# Antibody substitutions against a Hyphomicrobium DUF3572 domain-containing protein

Target, a DUF3572 domain-containing protein from unclassified Hyphomicrobium: MQSDRAESIGVSALLFLAGETDRLVRFLTLTGLGPAELRAESRSPRILAAVLEHLLQDESLLLVFCASDSVPPEDIAPARRLLAEIAGEIDDPEFSA

Starting Fv, with heavy chain (HC) and light chain (LC) each numbered sequentially: VH: QVQLQESGAEVMKPGASVKISCKATGYTFTDYAIEWVKQRPGHGLEWIGEIYPDDGKTYYNEKFKGKATFTADTSSNTAYMQLSSLTSEDSAVYYCARSQGPYAYWGQGTTLTVSS VL: DIELTQSPATLSVTPGDSVSLSCRASQSDVLFMHWYQQKSHESPRLLIKYDDILESGIPSRFSGSGSGTDFTLSINSVETEDFGMYFCQQTTYWPLTFGGGTKLEIK

The two are predicted to dock like this:
Amino acid sequence: MQSDRAESIGVSALLFLAGETDRLVRFLTLTGLGPAELRAESRSPRILAAVLEHLLQDESLLLVFCASDSVPPEDIAPARRLLAEIAGEIDDPEFSA
Amino acid sequence: QVQLQESGAEVMKPGASVKISCKATGYTFTDYAIEWVKQRPGHGLEWIGEIYPDDGKTYYNEKFKGKATFTADTSSNTAYMQLSSLTSEDSAVYYCARSQGPYAYWGQGTTLTVSS
Amino acid sequence: DIELTQSPATLSVTPGDSVSLSCRASQSDVLFMHWYQQKSHESPRLLIKYDDILESGIPSRFSGSGSGTDFTLSINSVETEDFGMYFCQQTTYWPLTFGGGTKLEIK
């Protein structure tokens, strides 16, 4: 998977969550993120990976996103993985900056 | 093609109740919230609240708690808003809208006139 | 509740003028601003979503921007069909709120 496509999927997923207040609030509550942090870092690989991880833990929501934004469901896990590697997140710490 | 069709205009007396419908077509009704918005001349747009048709969960603007009640019928893909104990302050146009992306899809509006 | 203050309340212009409409949020952590146009006796029409994304079918003379508490809708070279009401909206916090509106009218 190319990094530009993973970023595009991540941004689309973030906007999808922000498009309904219930979805946004649940995401912020479960991740501990604040709106100010999300606004400041909305395109960061760390935030986008967190968005995709949130979707991967809720299959019915994931499928609504994939239908609404024409993203194959099988692309979500690879996109999250690549974004987490770029961010140097726990899932793949050897790629830390 | 997403479409929201509201019920027709209503003329009501003070103290009555009214039920406005919003029929959704062109999408999976249970996948998105239905939003309700009030518009009075000189008061702009006011968010009344929303209903999630999949589980019937509702969120109300505190200003409209006890005034508005939302329901949804998933067999007919129709959301409803009931307004109770009508006063002249309830005279307005009422819109339904579909959530997501923000409100790209609106009903045509239902005009409610409350007069003695 | 998040208060959205739109200014000016009325903006009188000649077709061909370029204009900016302001929306100020009462808190700096409003995530995104959305913008609607409403013509007389019509439902609101989504113009701009998420600060600066143009809705499909909306002319490119419309654009949006936002930073902190200050959000702007810009119209480059106003056309006669652009006259009407403009509202901003936030969807970050319950209750969802709209601005009071700006009326764009012919001079």

All structures and binding effects here are computed predictions, not measurements.

## Round 1: LC L96T

LC L96, in CDR-L3, rests against target T21. With LC L96T applied, predicted binding is greatly reduced. The variant has no reliable placement, but threonine is probably too short and polar to preserve this contact. The starting design remains the running best.

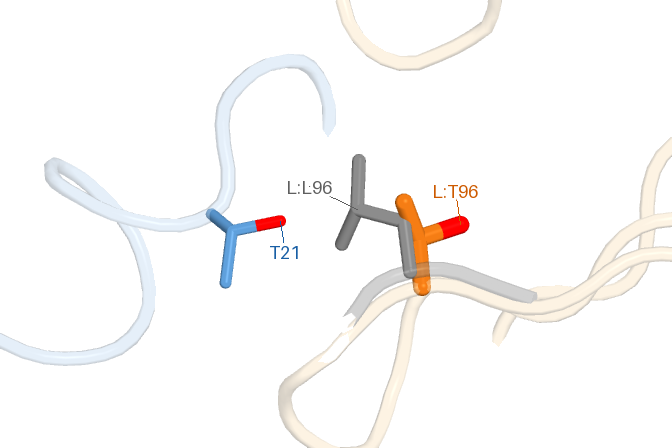
LC L96T overlaid on the earlier pose near target T21, with the old side chain gray, the new one orange and target residues blue. Dashes in these pictures mark polar contacts in a single prediction; the discussion ignores those that don't recur across predictions.

## Round 2: HC D31N, LC V30Y

HC D31 (CDR-H1) contacts target V64, and its backbone hydrogen-bonds to target R23. The backbone of LC V30 (CDR-L1) bonds to target R39. Provided both substitutions are present, the binder's hold is expected to loosen sharply, so neither stays. The pose is uncertain; losing a negative charge near target R23 or crowding CDR-L1 could be responsible.

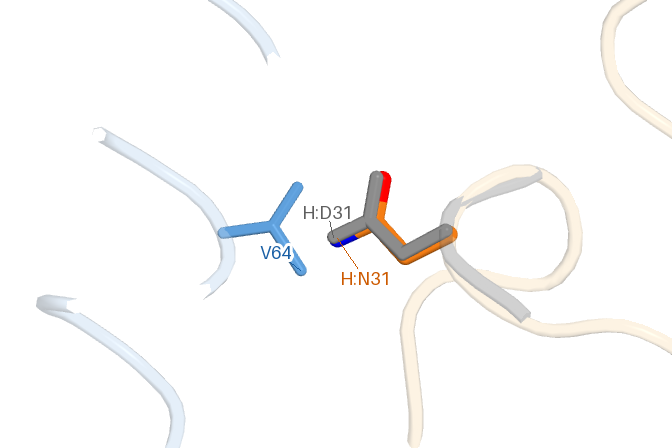
HC D31N overlaid on the earlier pose near target V64.

## Round 3: HC Y32S, LC I53S

HC Y32 (CDR-H1) grazes target E20, R23, V64 and S68, while LC I53 (CDR-L2) brushes target L15. Once this variant is adopted, the binder is predicted to bind far more loosely, and the pair is dropped. No dependable pose emerges. Such light contacts hardly explain the loss, though either large side chain might support its loop.

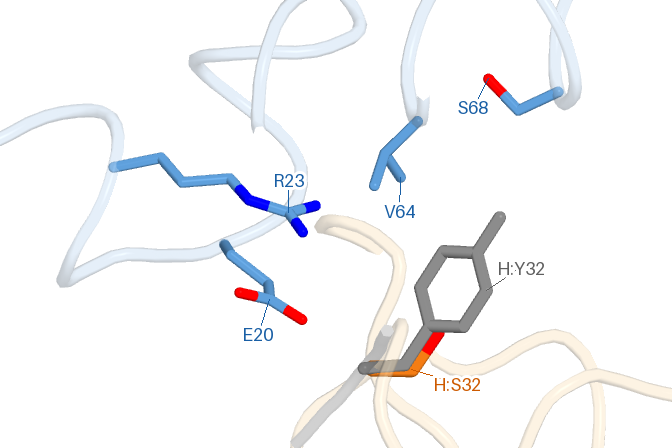
HC Y32S overlaid on the earlier pose near target E20, R23, V64 and S68.

## Round 4: HC Y52I, HC G101V

HC Y52 (CDR-H2) lies against target E20 and D22, and HC G101 (CDR-H3) skims target G19. This variant's computed binding is much weaker than that of the running best, which stands. Its placement is unresolved. Isoleucine offers the acids no polar partner, and branched valine may strain CDR-H3, but the effects cannot be separated.

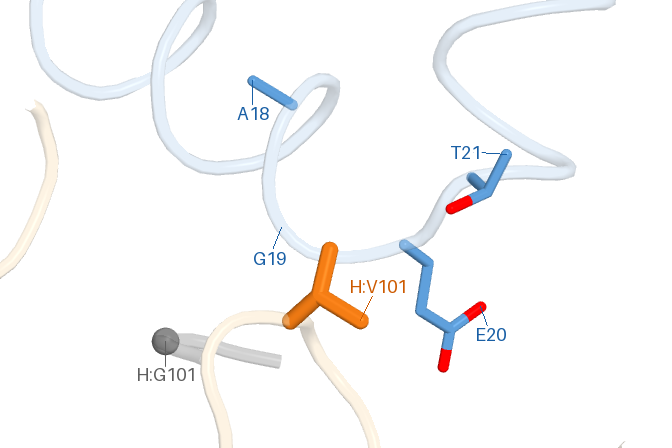
HC G101V overlaid on the earlier pose near target A18, G19, E20 and T21.

## Round 5: HC Q100N

HC Q100, in CDR-H3, leans on target F16 and hydrogen-bonds to its backbone and to target R23. For the binder carrying HC Q100N, the modelled association is disfavored relative to the running best. Asparagine makes no persistent target contact. It has the same amide but is a carbon shorter, so it apparently falls short in this setting. Glutamine stays.

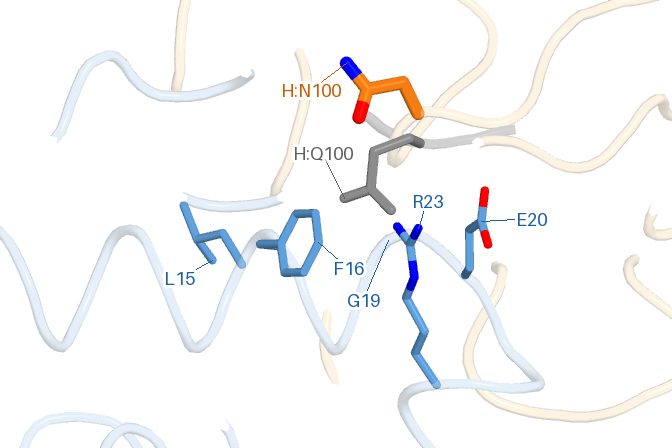
HC Q100N near target L15, F16, G19, E20 and R23.

## Round 6: LC S28D, LC F32L, LC L96I

In CDR-L1, LC S28 grazes target R39, and LC F32 covers target L15 and A18. LC L96 meets target T21. With all three applied, binding is predicted to fall steeply, and none is kept. There is no trustworthy pose. Losing the aromatic ring over the target helix is a plausible cause, though not an isolated one.

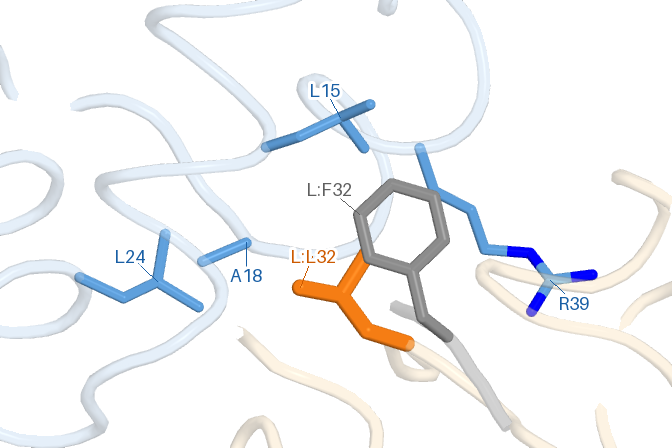
LC F32L near target L15, A18, L24 and R39.

## Round 7: LC T91N

LC T91, in CDR-L3, hydrogen-bonds through its backbone to target T21. Provided LC T91N is present, the predicted hold tightens, making this the running best. Asparagine retains that bond and adds one to the backbone of target A18. Its amide reaches farther than threonine's hydroxyl, likely enough to satisfy an exposed carbonyl on the helix.

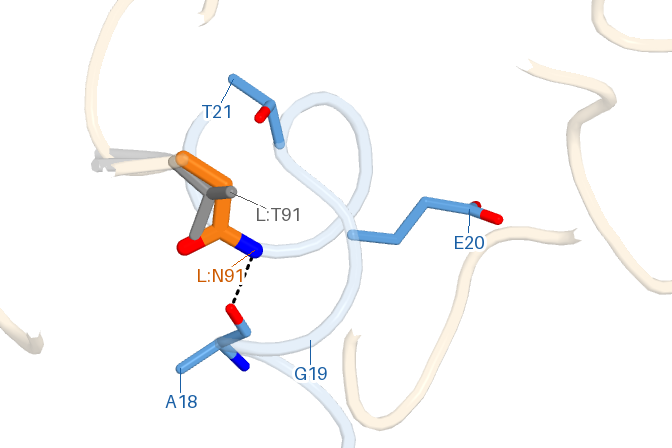
LC T91N near target A18, G19, E20 and T21.

## Round 8: HC A33S, LC T92S

The backbone of HC A33 (CDR-H1) bonds to target E20, a loop residue, and LC T92 (CDR-L3) touches target P35. Once both become serine, the binder is expected to bind much more loosely, so both are discarded. The model cannot settle on a pose. An added hydroxyl may disturb the fit around target E20, or the lost methyl may weaken packing against the proline.

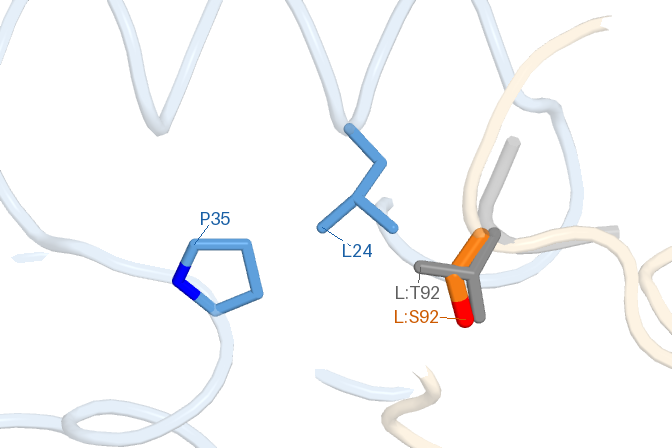
LC T92S near target L24 and P35.

## Round 9: HC I34M, LC W94Y

HC I34 (CDR-H1) has no lasting target contact, whereas LC W94 (CDR-L3) spans target T21, D22 and V25. This variant's predicted binding is stronger than that of the running best, and both substitutions carry forward.

LC Y94 gives up target V25, keeps target T21 and hydrogen-bonds to the backbone of target D22. Packing is also gained between HC Y59 and target D22, LC Y93 and target P35, and LC L96 and target T21. The smaller ring may let its neighbors seat better. HC M34 stays off the target but could contribute indirectly.

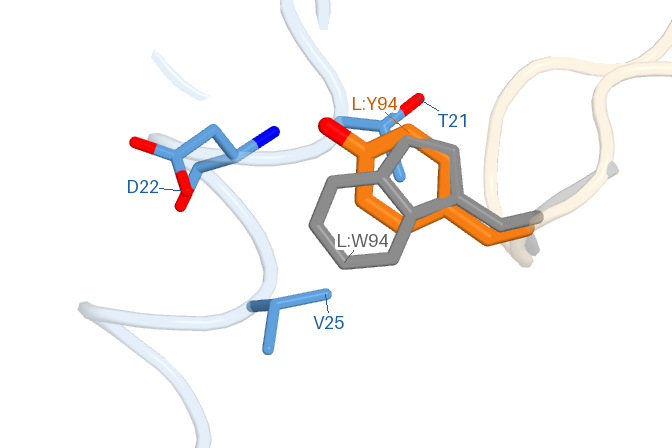
LC W94Y near target T21, D22 and V25.

## Round 10: HC Y52R, LC Y93L

HC Y52 sits against target E20 and D22, and LC Y93 (CDR-L3) against target P35. For the binder carrying both substitutions, the computed association is favored, and it becomes the running best.

HC R52 forms salt bridges with both acids, which probably outweighs its closeness to positively charged target R23. LC L93 only brushes target T21. Meanwhile, LC T92 gains target L24, the backbone of framework LC G66 bonds to target R39, and LC D29 loses target A36. Charge pairing is the likeliest explanation, although arginine is not tested alone.

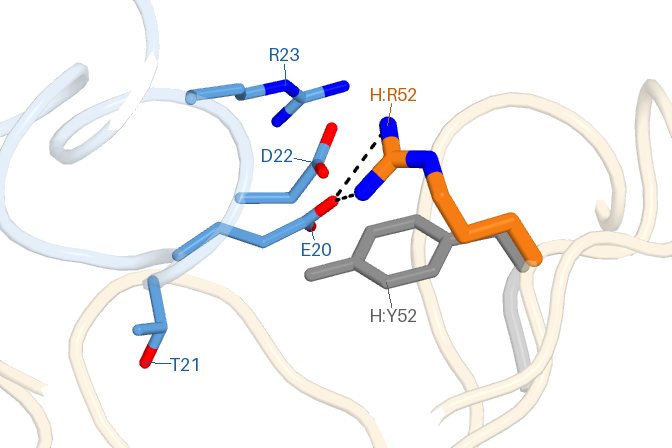
HC Y52R near target E20, T21, D22 and R23.

## Round 11: HC Y32D, LC D51Y

HC Y32 lightly touches target E20, R23, V64 and S68, while LC D51 (CDR-L2) forms a salt bridge with target R39. With these substitutions applied, predicted binding is heavily reduced, and the running best is unchanged. No credible pose results. Tyrosine cannot replace the salt bridge, and the new HC aspartate may repel target E20.

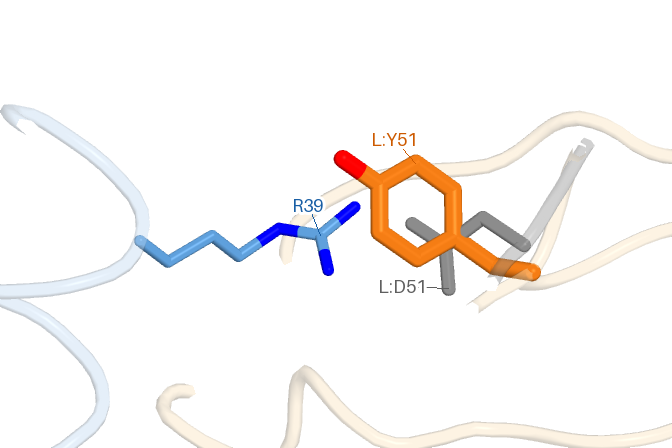
LC D51Y overlaid on the earlier pose near target R39.

## Round 12: HC S99H, LC Y50L

HC S99 (CDR-H3) nestles against target E20 and hydrogen-bonds to it. LC Y50 (CDR-L2) covers target L15, A18 and G19 and bonds to the backbone of target L15. Provided both are replaced, the modelled hold loosens greatly, so neither substitution is retained.

HC H99 trades target E20 for packing and a hydrogen bond at the target G19 backbone. LC L50 touches target L14 and L15 without hydrogen bonding. HC Q100 loses target G19 and its bond to target F16. LC L31 gains target P35 and LC F32 gains target L14 and S42, suggesting a shifted interface that compensates poorly for the lost bonds.

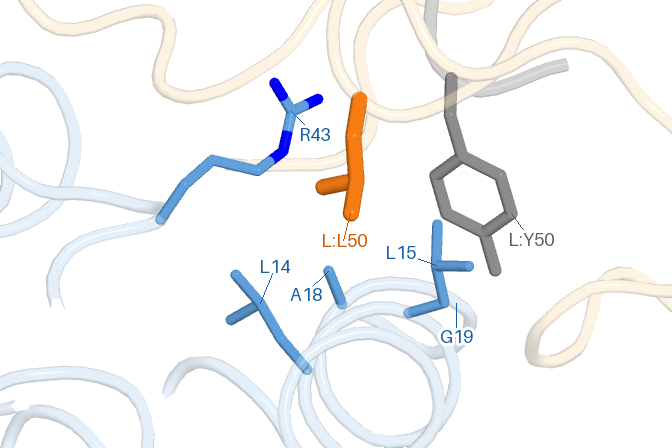
LC Y50L near target L14, L15, A18, G19 and R43.

## Round 13: HC A33S, HC Q100N, LC L31I

HC A33 holds target E20, and HC Q100 engages target F16, G19 and R23. LC L31 (CDR-L1) fits among target L24, L38 and R39, with its backbone bonded to the arginine. Once this variant is adopted, predicted binding is far looser, and it is set aside. The pose is indeterminate. HC A33S recurs from round 8, which raises suspicion, but isoleucine's branching could also spoil the LC fit.

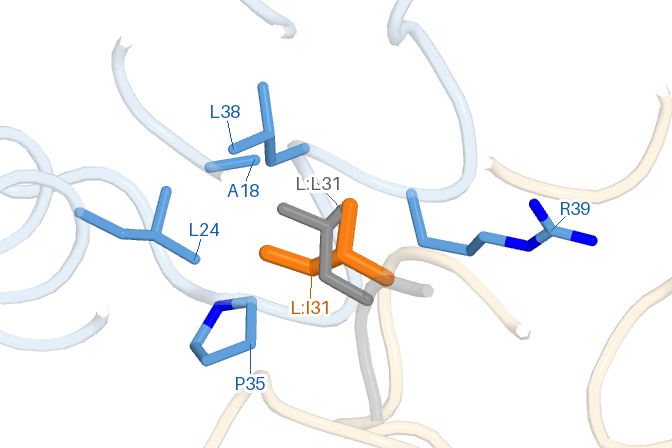
LC L31I near target A18, L24, P35, L38 and R39.

## Round 14: HC Q100N, HC G101Q, LC L96I

HC Q100 contacts target F16, G19 and R23, HC G101 skims target G19, and LC L96 meets target T21. This variant's modelled binding is stronger than that of the running best, so all three carry forward.

HC N100 keeps packing against target F16 and the backbone-to-backbone bond with target G19, but loses the bonds to target F16 and R23. HC Q101 grazes target G19 and D69, and LC I96 still contacts target T21. These contacts do not explain the gain. Since HC Q100N alone is unfavorable in round 5, its effect probably depends on the surrounding residues.

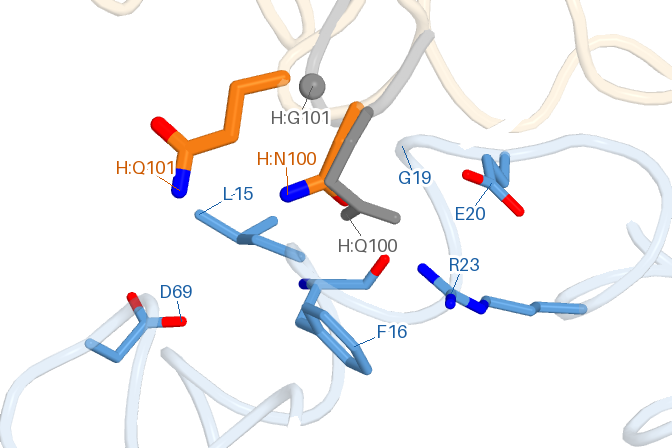
HC Q100N and HC G101Q near target L15, F16, G19, E20, R23 and D69.

## Round 15: HC S99M, LC D29M, LC L31W

HC S99 bonds to target E20, LC D29 (CDR-L1) touches target P35, and LC L31 sits among target L24, L38 and R39. For the binder carrying all three substitutions, the predicted association is strongly disfavored, and none is adopted.

LC M29 keeps target P35, and LC W31 adds target L14, A18 and S42 to leucine's contacts. However, HC M99 loses target E20 and merely brushes target G19, HC N100 loses target F16 and G19, and HC Y32 no longer rests on target V64. Bulk on either chain may be prying the HC away.

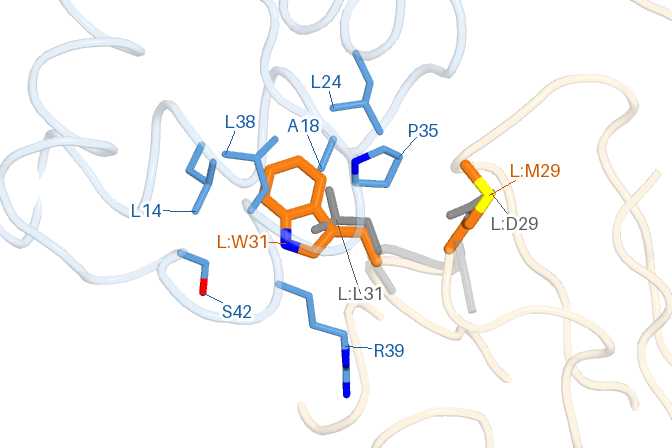
LC L31W and LC D29M near target L14, A18, L24, P35, L38, R39 and S42.

## What the target wants from a binder

The best design is the round 14 variant: VH: QVQLQESGAEVMKPGASVKISCKATGYTFTDYAMEWVKQRPGHGLEWIGEIRPDDGKTYYNEKFKGKATFTADTSSNTAYMQLSSLTSEDSAVYYCARSNQPYAYWGQGTTLTVSS VL: DIELTQSPATLSVTPGDSVSLSCRASQSDVLFMHWYQQKSHESPRLLIKYDDILESGIPSRFSGSGSGTDFTLSINSVETEDFGMYFCQQNTLYPITFGGGTKLEIK

It carries HC I34M, Y52R, Q100N and G101Q, plus LC T91N, Y93L, W94Y and L96I. Its interface is confidently modelled, and its predicted binding is far better than the start's.

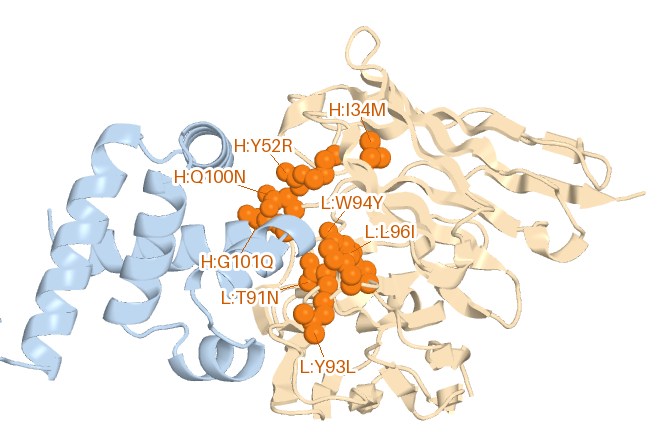
The final complex, with the target pale blue, the binder pale orange and side chains differing from the start as orange spheres.

Around target E20 and D22, the predictions favor positive charge and hydrogen bonding, supplied by HC R52, K57 and Y59, with small HC A33 and S99 fitting close to the glutamate. Target R39 pairs with the acidic LC D51.

Along target L15 to T21, they favor aromatic LC F32 and Y50, an amide at LC 91, and a backbone bond from HC 100. LC Y94 and a leucine-sized hydrophobic residue at LC 96 cover target T21. LC L31 and T92 supply nonpolar contact around target L24, P35 and L38.

The predictions disfavor threonine at LC 96 and variants that enlarge HC 33 or 99, remove the rings at HC 32, LC 32 or LC 50, or break the salt bridge to target R39. Most of these warnings come from combined substitutions, so blame on any single position remains tentative.